The target is bacterial arsenate reductase.

Target sequence: MTVSILHNPRCSKSRATLALLDEHDVKVDVILYLEDTPSVDELKSIISKLGIEAHELIRFNESVAGDLGIKTTDERSQQEWIELMVNNPILIERPVVISSDKAAIGRPPENVLDII

Starting minibinder sequence: SRDERAAERIIAETEAISEAKGKGARVADLERKLRVVKRLNKKKGLTLDLQEMLSDAQDWLPELIAAVKAANQ

All structures and effects on binding described here are computed predictions, with nothing measured experimentally.

## Step 1: p.Glu52Ile

Q: The starting binder has no reliably modelled position on the target, so its contacts are unknown. What happens when p.Glu52Ile replaces an acid in its third helix with a branched hydrophobic residue?

A: The variant is a poorer predicted binder. Its placement is also uncertain, so no contact explains the decline, and the starting design remains the parent sequence.

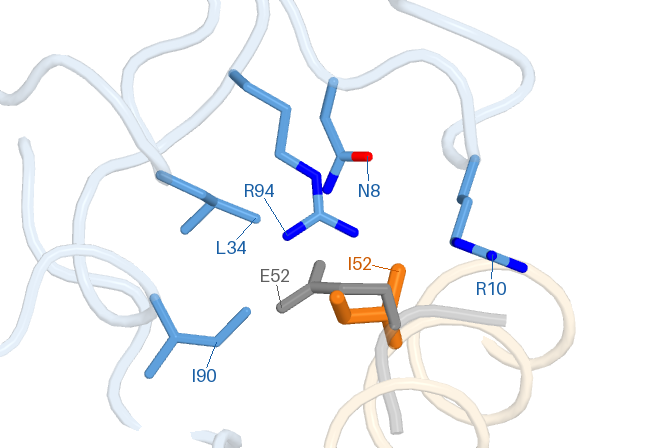
The binder's p.Glu52Ile is shown with the old side chain in gray, the new one in orange, and target Asn8, Arg10, Leu34, Ile90 and Arg94 in blue. Dashes in these pictures mark polar contacts in a single prediction; the text follows the consensus of the predictions, so the two can differ.

## Step 2: p.Asp56Pro

Q: Binder Asp56, one turn further along helix 3, likewise has no assignable partner. What does p.Asp56Pro do?

A: The modelled interface deteriorates, and the mutation is dropped. There is still no dependable complex to inspect, but proline lacks a backbone amide hydrogen and may disturb the helix.

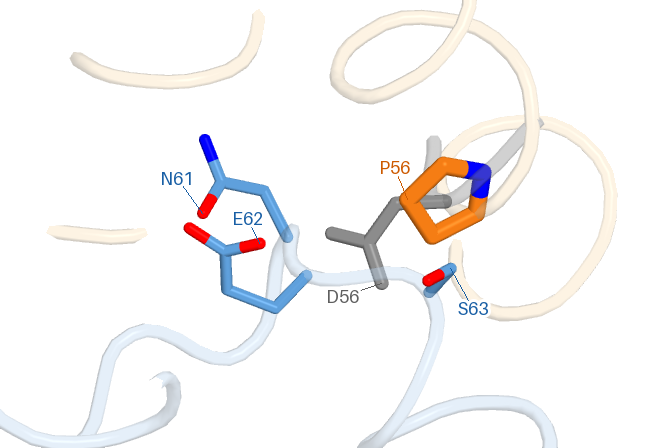
The p.Asp56Pro site appears with target Asn61, Glu62 and Ser63, the old binder superimposed on the new pose.

## Step 3: p.Asp49Trp

Q: Near the start of helix 3, binder Asp49 has no established contacts. How does a large aromatic ring fare there, in p.Asp49Trp?

A: This is a poorer predicted binder and is set aside. Tryptophan offers plenty of surface to bury, yet no clear binding arrangement emerges, leaving the cause open.

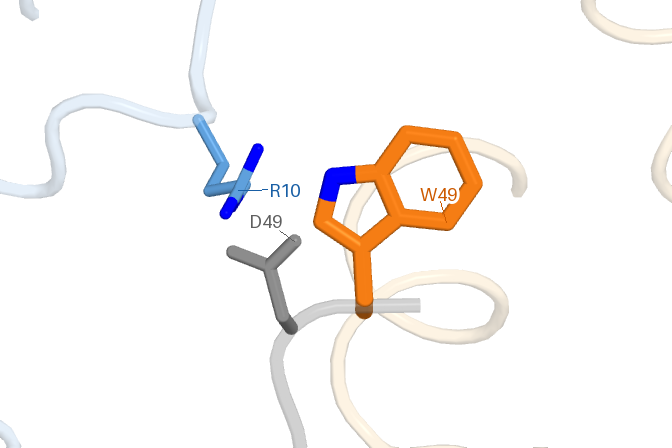
The binder's p.Asp49Trp is shown with target Arg10.

## Step 4: p.Ser55Trp

Q: What if p.Ser55Trp puts that ring in place of a small, polar helix 3 residue, whose partners are also undefined?

A: The modelled interface deteriorates, so serine stays. The ring may be too bulky for this position, though without a trustworthy placement that is only a guess.

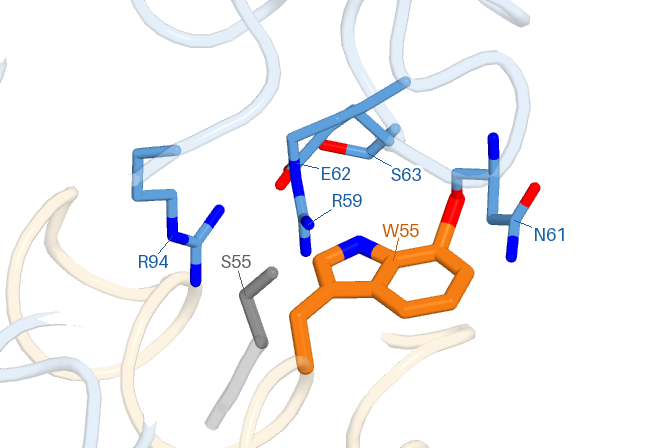
Target Arg59, Asn61, Glu62, Ser63 and Arg94 are drawn around the binder's p.Ser55Trp.

## Step 5: p.Glu63Pro

Q: Binder Glu63 lies later in helix 3, with no contacts we can yet name. What follows from p.Glu63Pro?

A: A poorer predicted binder results, and the parent sequence stands. The docking remains unresolved, but strain from a proline inside a helix is a plausible cause.

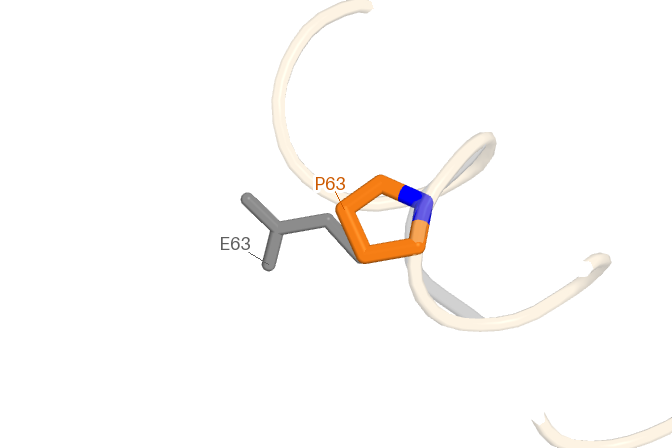
The p.Glu63Pro site is shown with the old binder overlaid on the new pose and no target residue near enough to draw.

## Step 6: p.Gln58Arg

Q: Binder Gln58, also in helix 3, has no known partner. What comes of p.Gln58Arg, which makes the side chain longer and positively charged?

A: The modelled interface improves, and this variant becomes the parent sequence. The binder now takes a well-defined position, with its Arg58 resting against target Asn61 and hydrogen bonding to that residue's backbone. Arginine's reach and hydrogen bond donors probably help anchor the helix. With the binder placed, we can also read the contacts of its other residues.

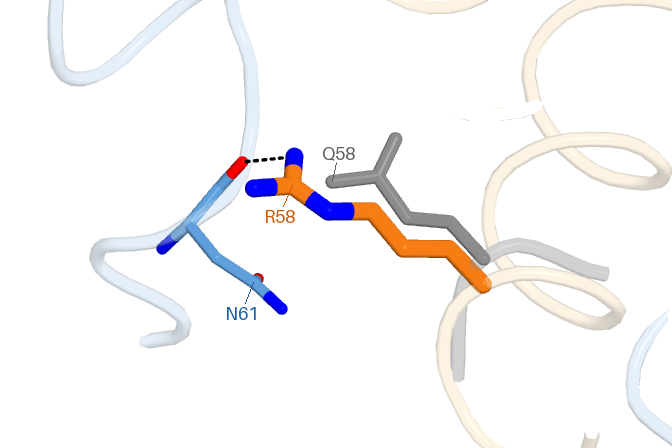
The binder's p.Gln58Arg is shown beside target Asn61.

## Step 7: p.Lys44Arg

Q: In the new parent sequence, loop residue Lys44 forms a salt bridge with target Asp67. How does p.Lys44Arg, which keeps the charge, compare?

A: It is a far poorer predicted binder and is discarded. The binder can no longer be placed with confidence. Arginine's broad, flat tip may not fit where lysine's compact amine does, although no contacts are available to confirm this.

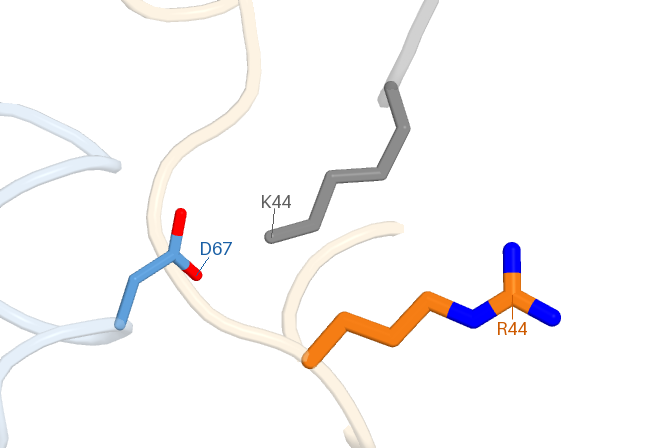
The p.Lys44Arg variant is overlaid on the parent's pose, with target Asp67 drawn.

## Step 8: p.Glu52Asp

Q: Binder Glu52 hydrogen bonds to target Asn8, lies against target Arg10 and Leu34, and forms a salt bridge with target Arg94. It also sits near the like charge of target Glu62. What happens when p.Glu52Asp shortens it by one carbon?

A: The modelled interface deteriorates sharply, and the parent sequence is kept. The variant has no settled position on the target. Since the charge is the same, side chain length appears to matter here.

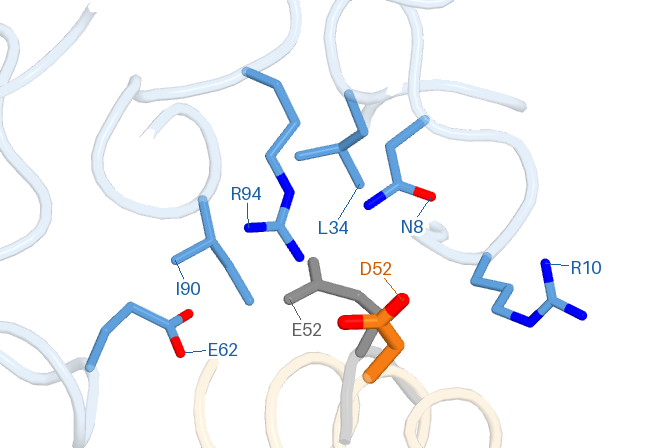
The binder's p.Glu52Asp is shown among target Asn8, Arg10, Leu34, Glu62, Ile90 and Arg94.

## Step 9: p.Asp59Arg

Q: On binder helix 3, Asp59 makes salt bridges with the target's Arg59 and Arg107. What is the effect of reversing its charge with p.Asp59Arg?

A: The variant is a much poorer predicted binder, so aspartate stays. Its docking becomes uncertain, most likely because a positive side chain facing the target's arginines turns attraction into repulsion.

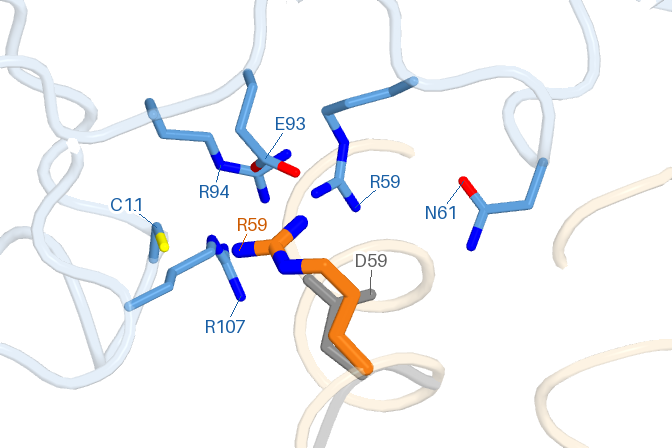
The p.Asp59Arg variant is superimposed on the parent's pose, with target residues including Arg59, Arg94 and Arg107.

## Step 10: p.Arg58Thr

Q: Binder Arg58 leans on target Asn61 and hydrogen bonds to its backbone. Threonine can also donate a hydrogen bond, so what does p.Arg58Thr give?

A: It gives a far poorer predicted binder, and Arg58 is retained. The defined placement disappears. Neither threonine nor the original glutamine supports it, suggesting that arginine's length, and perhaps its charge, is important.

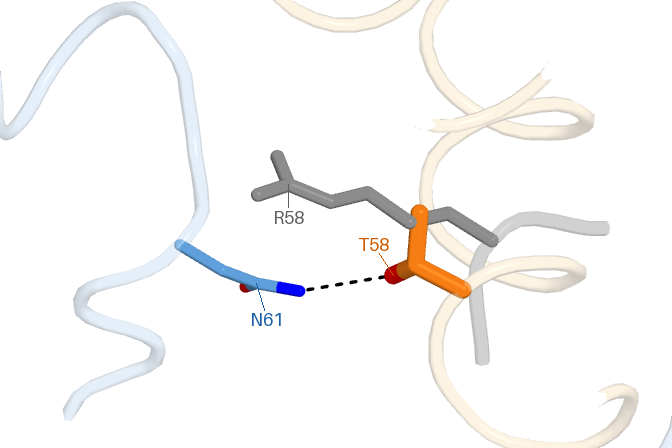
Target Asn61 is drawn next to the binder's p.Arg58Thr.

## Step 11: p.Glu52Trp

Q: Return to binder Glu52, set among target Asn8, Arg10, Leu34, Glu62 and Arg94. What if p.Glu52Trp makes it large and aromatic?

A: The modelled interface deteriorates greatly, and the mutation is not kept. No reliable complex is predicted. A rigid indole is probably too wide for a space that accommodates glutamate's slender chain.

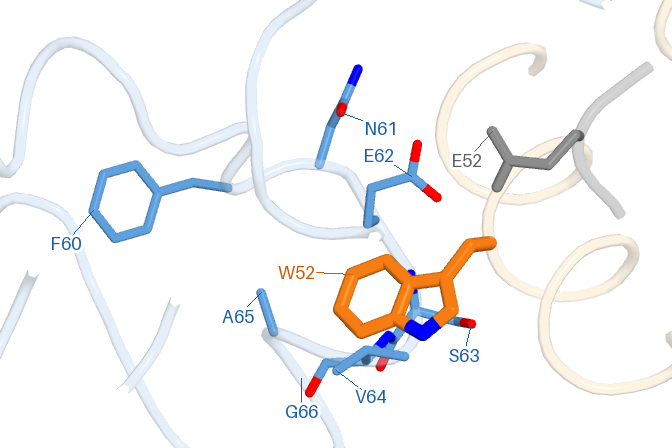
The p.Glu52Trp variant is laid over the parent's pose, with target residues Phe60 through Gly66 drawn.

## Step 12: p.Glu63Phe

Q: Binder Glu63 now has a visible partner, forming a salt bridge with target Lys13. How does p.Glu63Phe fare?

A: This variant is a much poorer predicted binder and is abandoned. Its position on the target is unclear. Phenylalanine cannot form the salt bridge, which may help hold this end of the helix in place.

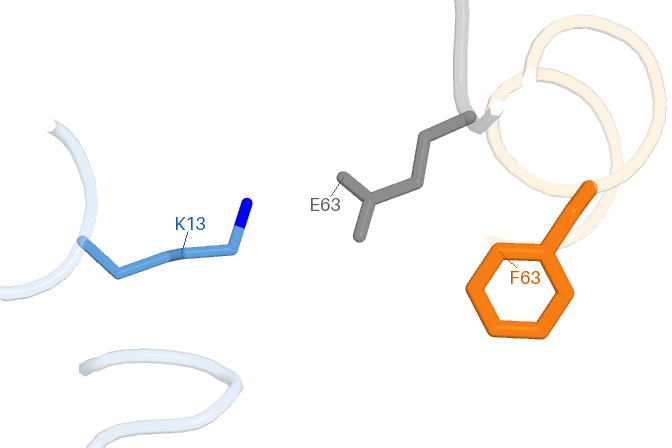
The p.Glu63Phe variant is overlaid on the parent's pose beside target Lys13.

## Step 13: p.Trp60Asn

Q: Binder Trp60, in helix 3, only grazes target Ser12. What happens when p.Trp60Asn exchanges its ring for a small amide?

A: The modelled interface improves greatly, and the mutation joins Arg58 in the parent sequence. Binder Asn60 hydrogen bonds to target Ser12 and Lys13. A compact amide seems to suit this polar patch, where tryptophan supplies much bulk for little contact.

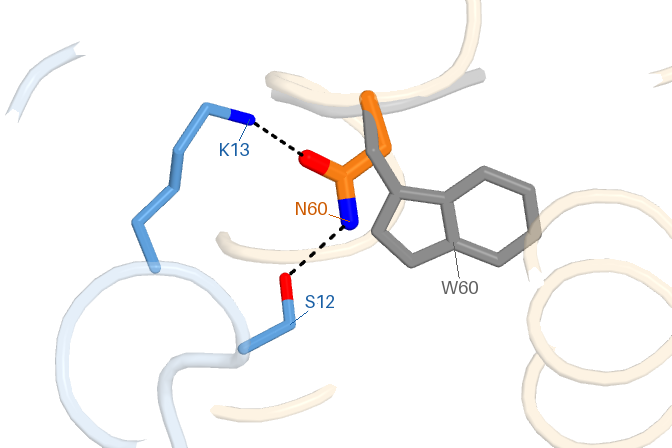
The binder's p.Trp60Asn is shown with target Ser12 and Lys13.

## Step 14: p.Asp49Ser

Q: In this parent sequence, Asp49 forms a salt bridge with target Arg10. What does p.Asp49Ser, still small and polar but uncharged, do?

A: A far poorer predicted binder results, so Asp49 remains. The variant cannot be reliably positioned. Serine's short hydroxyl side chain is probably no substitute for a carboxylate paired with arginine.

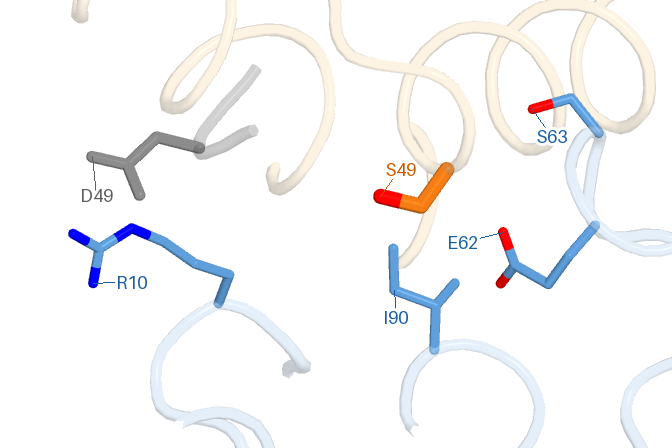
The p.Asp49Ser variant is superimposed on the parent's pose, with target Arg10, Glu62, Ser63 and Ile90.

## Step 15: p.Glu52Met

Q: Binder Glu52 still bonds with target Asn8 and Arg94, touches target Arg10 and Leu34, and lies near the target's acidic Glu62. What follows when p.Glu52Met makes it nonpolar?

A: The variant is a better predicted binder and becomes the parent sequence. Met52 gives up the hydrogen bond and salt bridge, but nestles against target Arg10, Leu34 and now Ile90. Binder Ser55 also gains a hydrogen bond to target Arg94.

Added hydrophobic contact and relief from repulsion by target Glu62 probably outweigh the losses. Shape seems important too, because methionine is long, unbranched and flexible, whereas aspartate is short and tryptophan bulky. Isoleucine's branching may likewise be unsuitable, though it is tested only in the starting design.

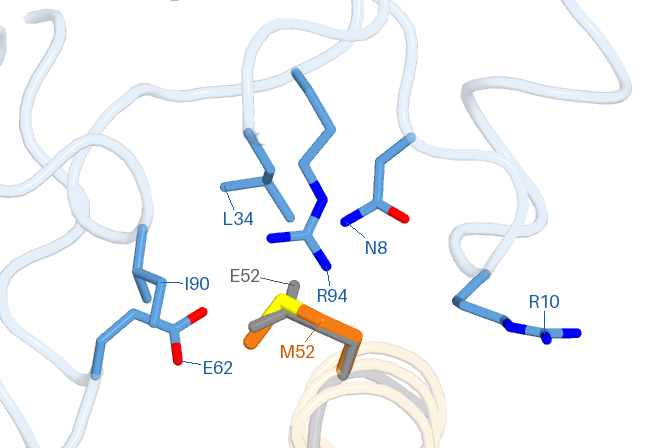
The binder's p.Glu52Met is shown among target Asn8, Arg10, Leu34, Glu62, Ile90 and Arg94.

## Step 16: p.Ser18Lys

Q: Over in binder helix 1, Ser18 makes no consistent contact with the target. What does the longer, charged side chain of p.Ser18Lys bring?

A: The modelled interface is about as good as before, and the parent sequence stands. Lys18 just brushes target Ser12, while binder Asn60 loses its hydrogen bond to target Lys13. These changes may be minor or may offset each other.

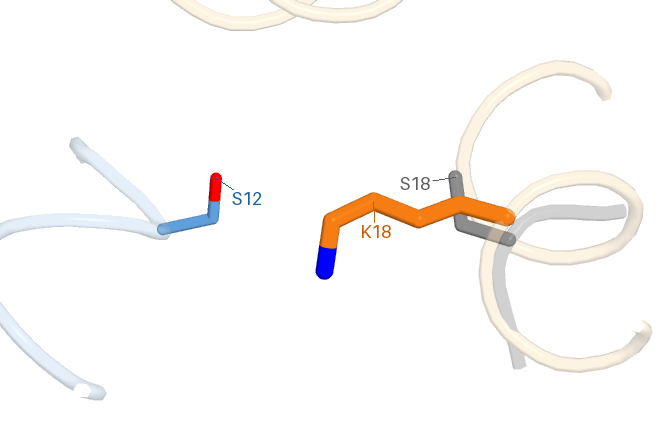
The binder's p.Ser18Lys is shown with target Ser12.

## What the predictions favor

The best design in the series carries p.Glu52Met + p.Gln58Arg + p.Trp60Asn. It is a far better predicted binder than the starting design, with a confidently modelled interface.

Its sequence: SRDERAAERIIAETEAISEAKGKGARVADLERKLRVVKRLNKKKGLTLDLQMMLSDARDNLPELIAAVKAANQ

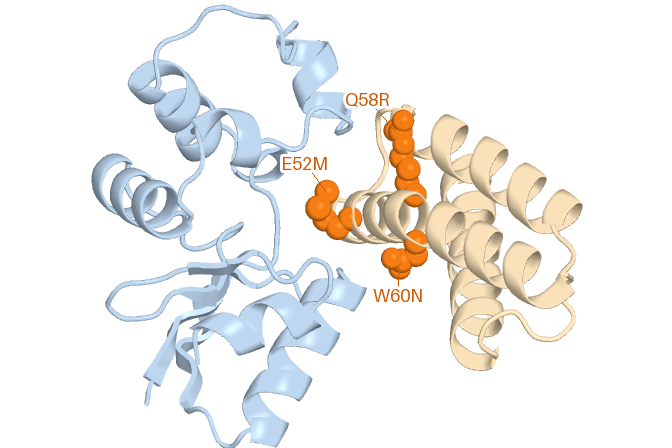
The whole final complex is shown with the target in pale blue, the binder in pale orange, and side chains that differ from the start as orange spheres.

The predictions favor a binder whose third helix presents acids to the target's basic residues. Binder Asp49 pairs with target Arg10, binder Asp59 with target Arg59 and Arg107, and binder Glu63 with target Lys13. In the preceding loop, binder Lys44 pairs with target Asp67, and even arginine is a poor modelled replacement.

At binder position 52, a slender hydrophobic side chain is preferred, with methionine lying against target Arg10, Leu34 and Ile90. Nearby, binder Leu48 touches target Ile90 and binder Met53 touches target Arg10, though neither binder position is varied here.

Hydrogen bonds complete the modelled interface. The binder's long Arg58 reaches the backbone of target Asn61, and its compact Asn60 meets target Ser12 and Lys13. Binder Ser55 bonds to target Arg59, Glu62 and Arg94, while binder Asp56 sits against target Cys11 and Ser12 and bonds to the latter.

The predictions disfavor proline within helix 3, tryptophan at binder positions 49, 52, 55 and 60, short side chains at 52 and 58, and loss of the negative charge at 49, 59 or 63.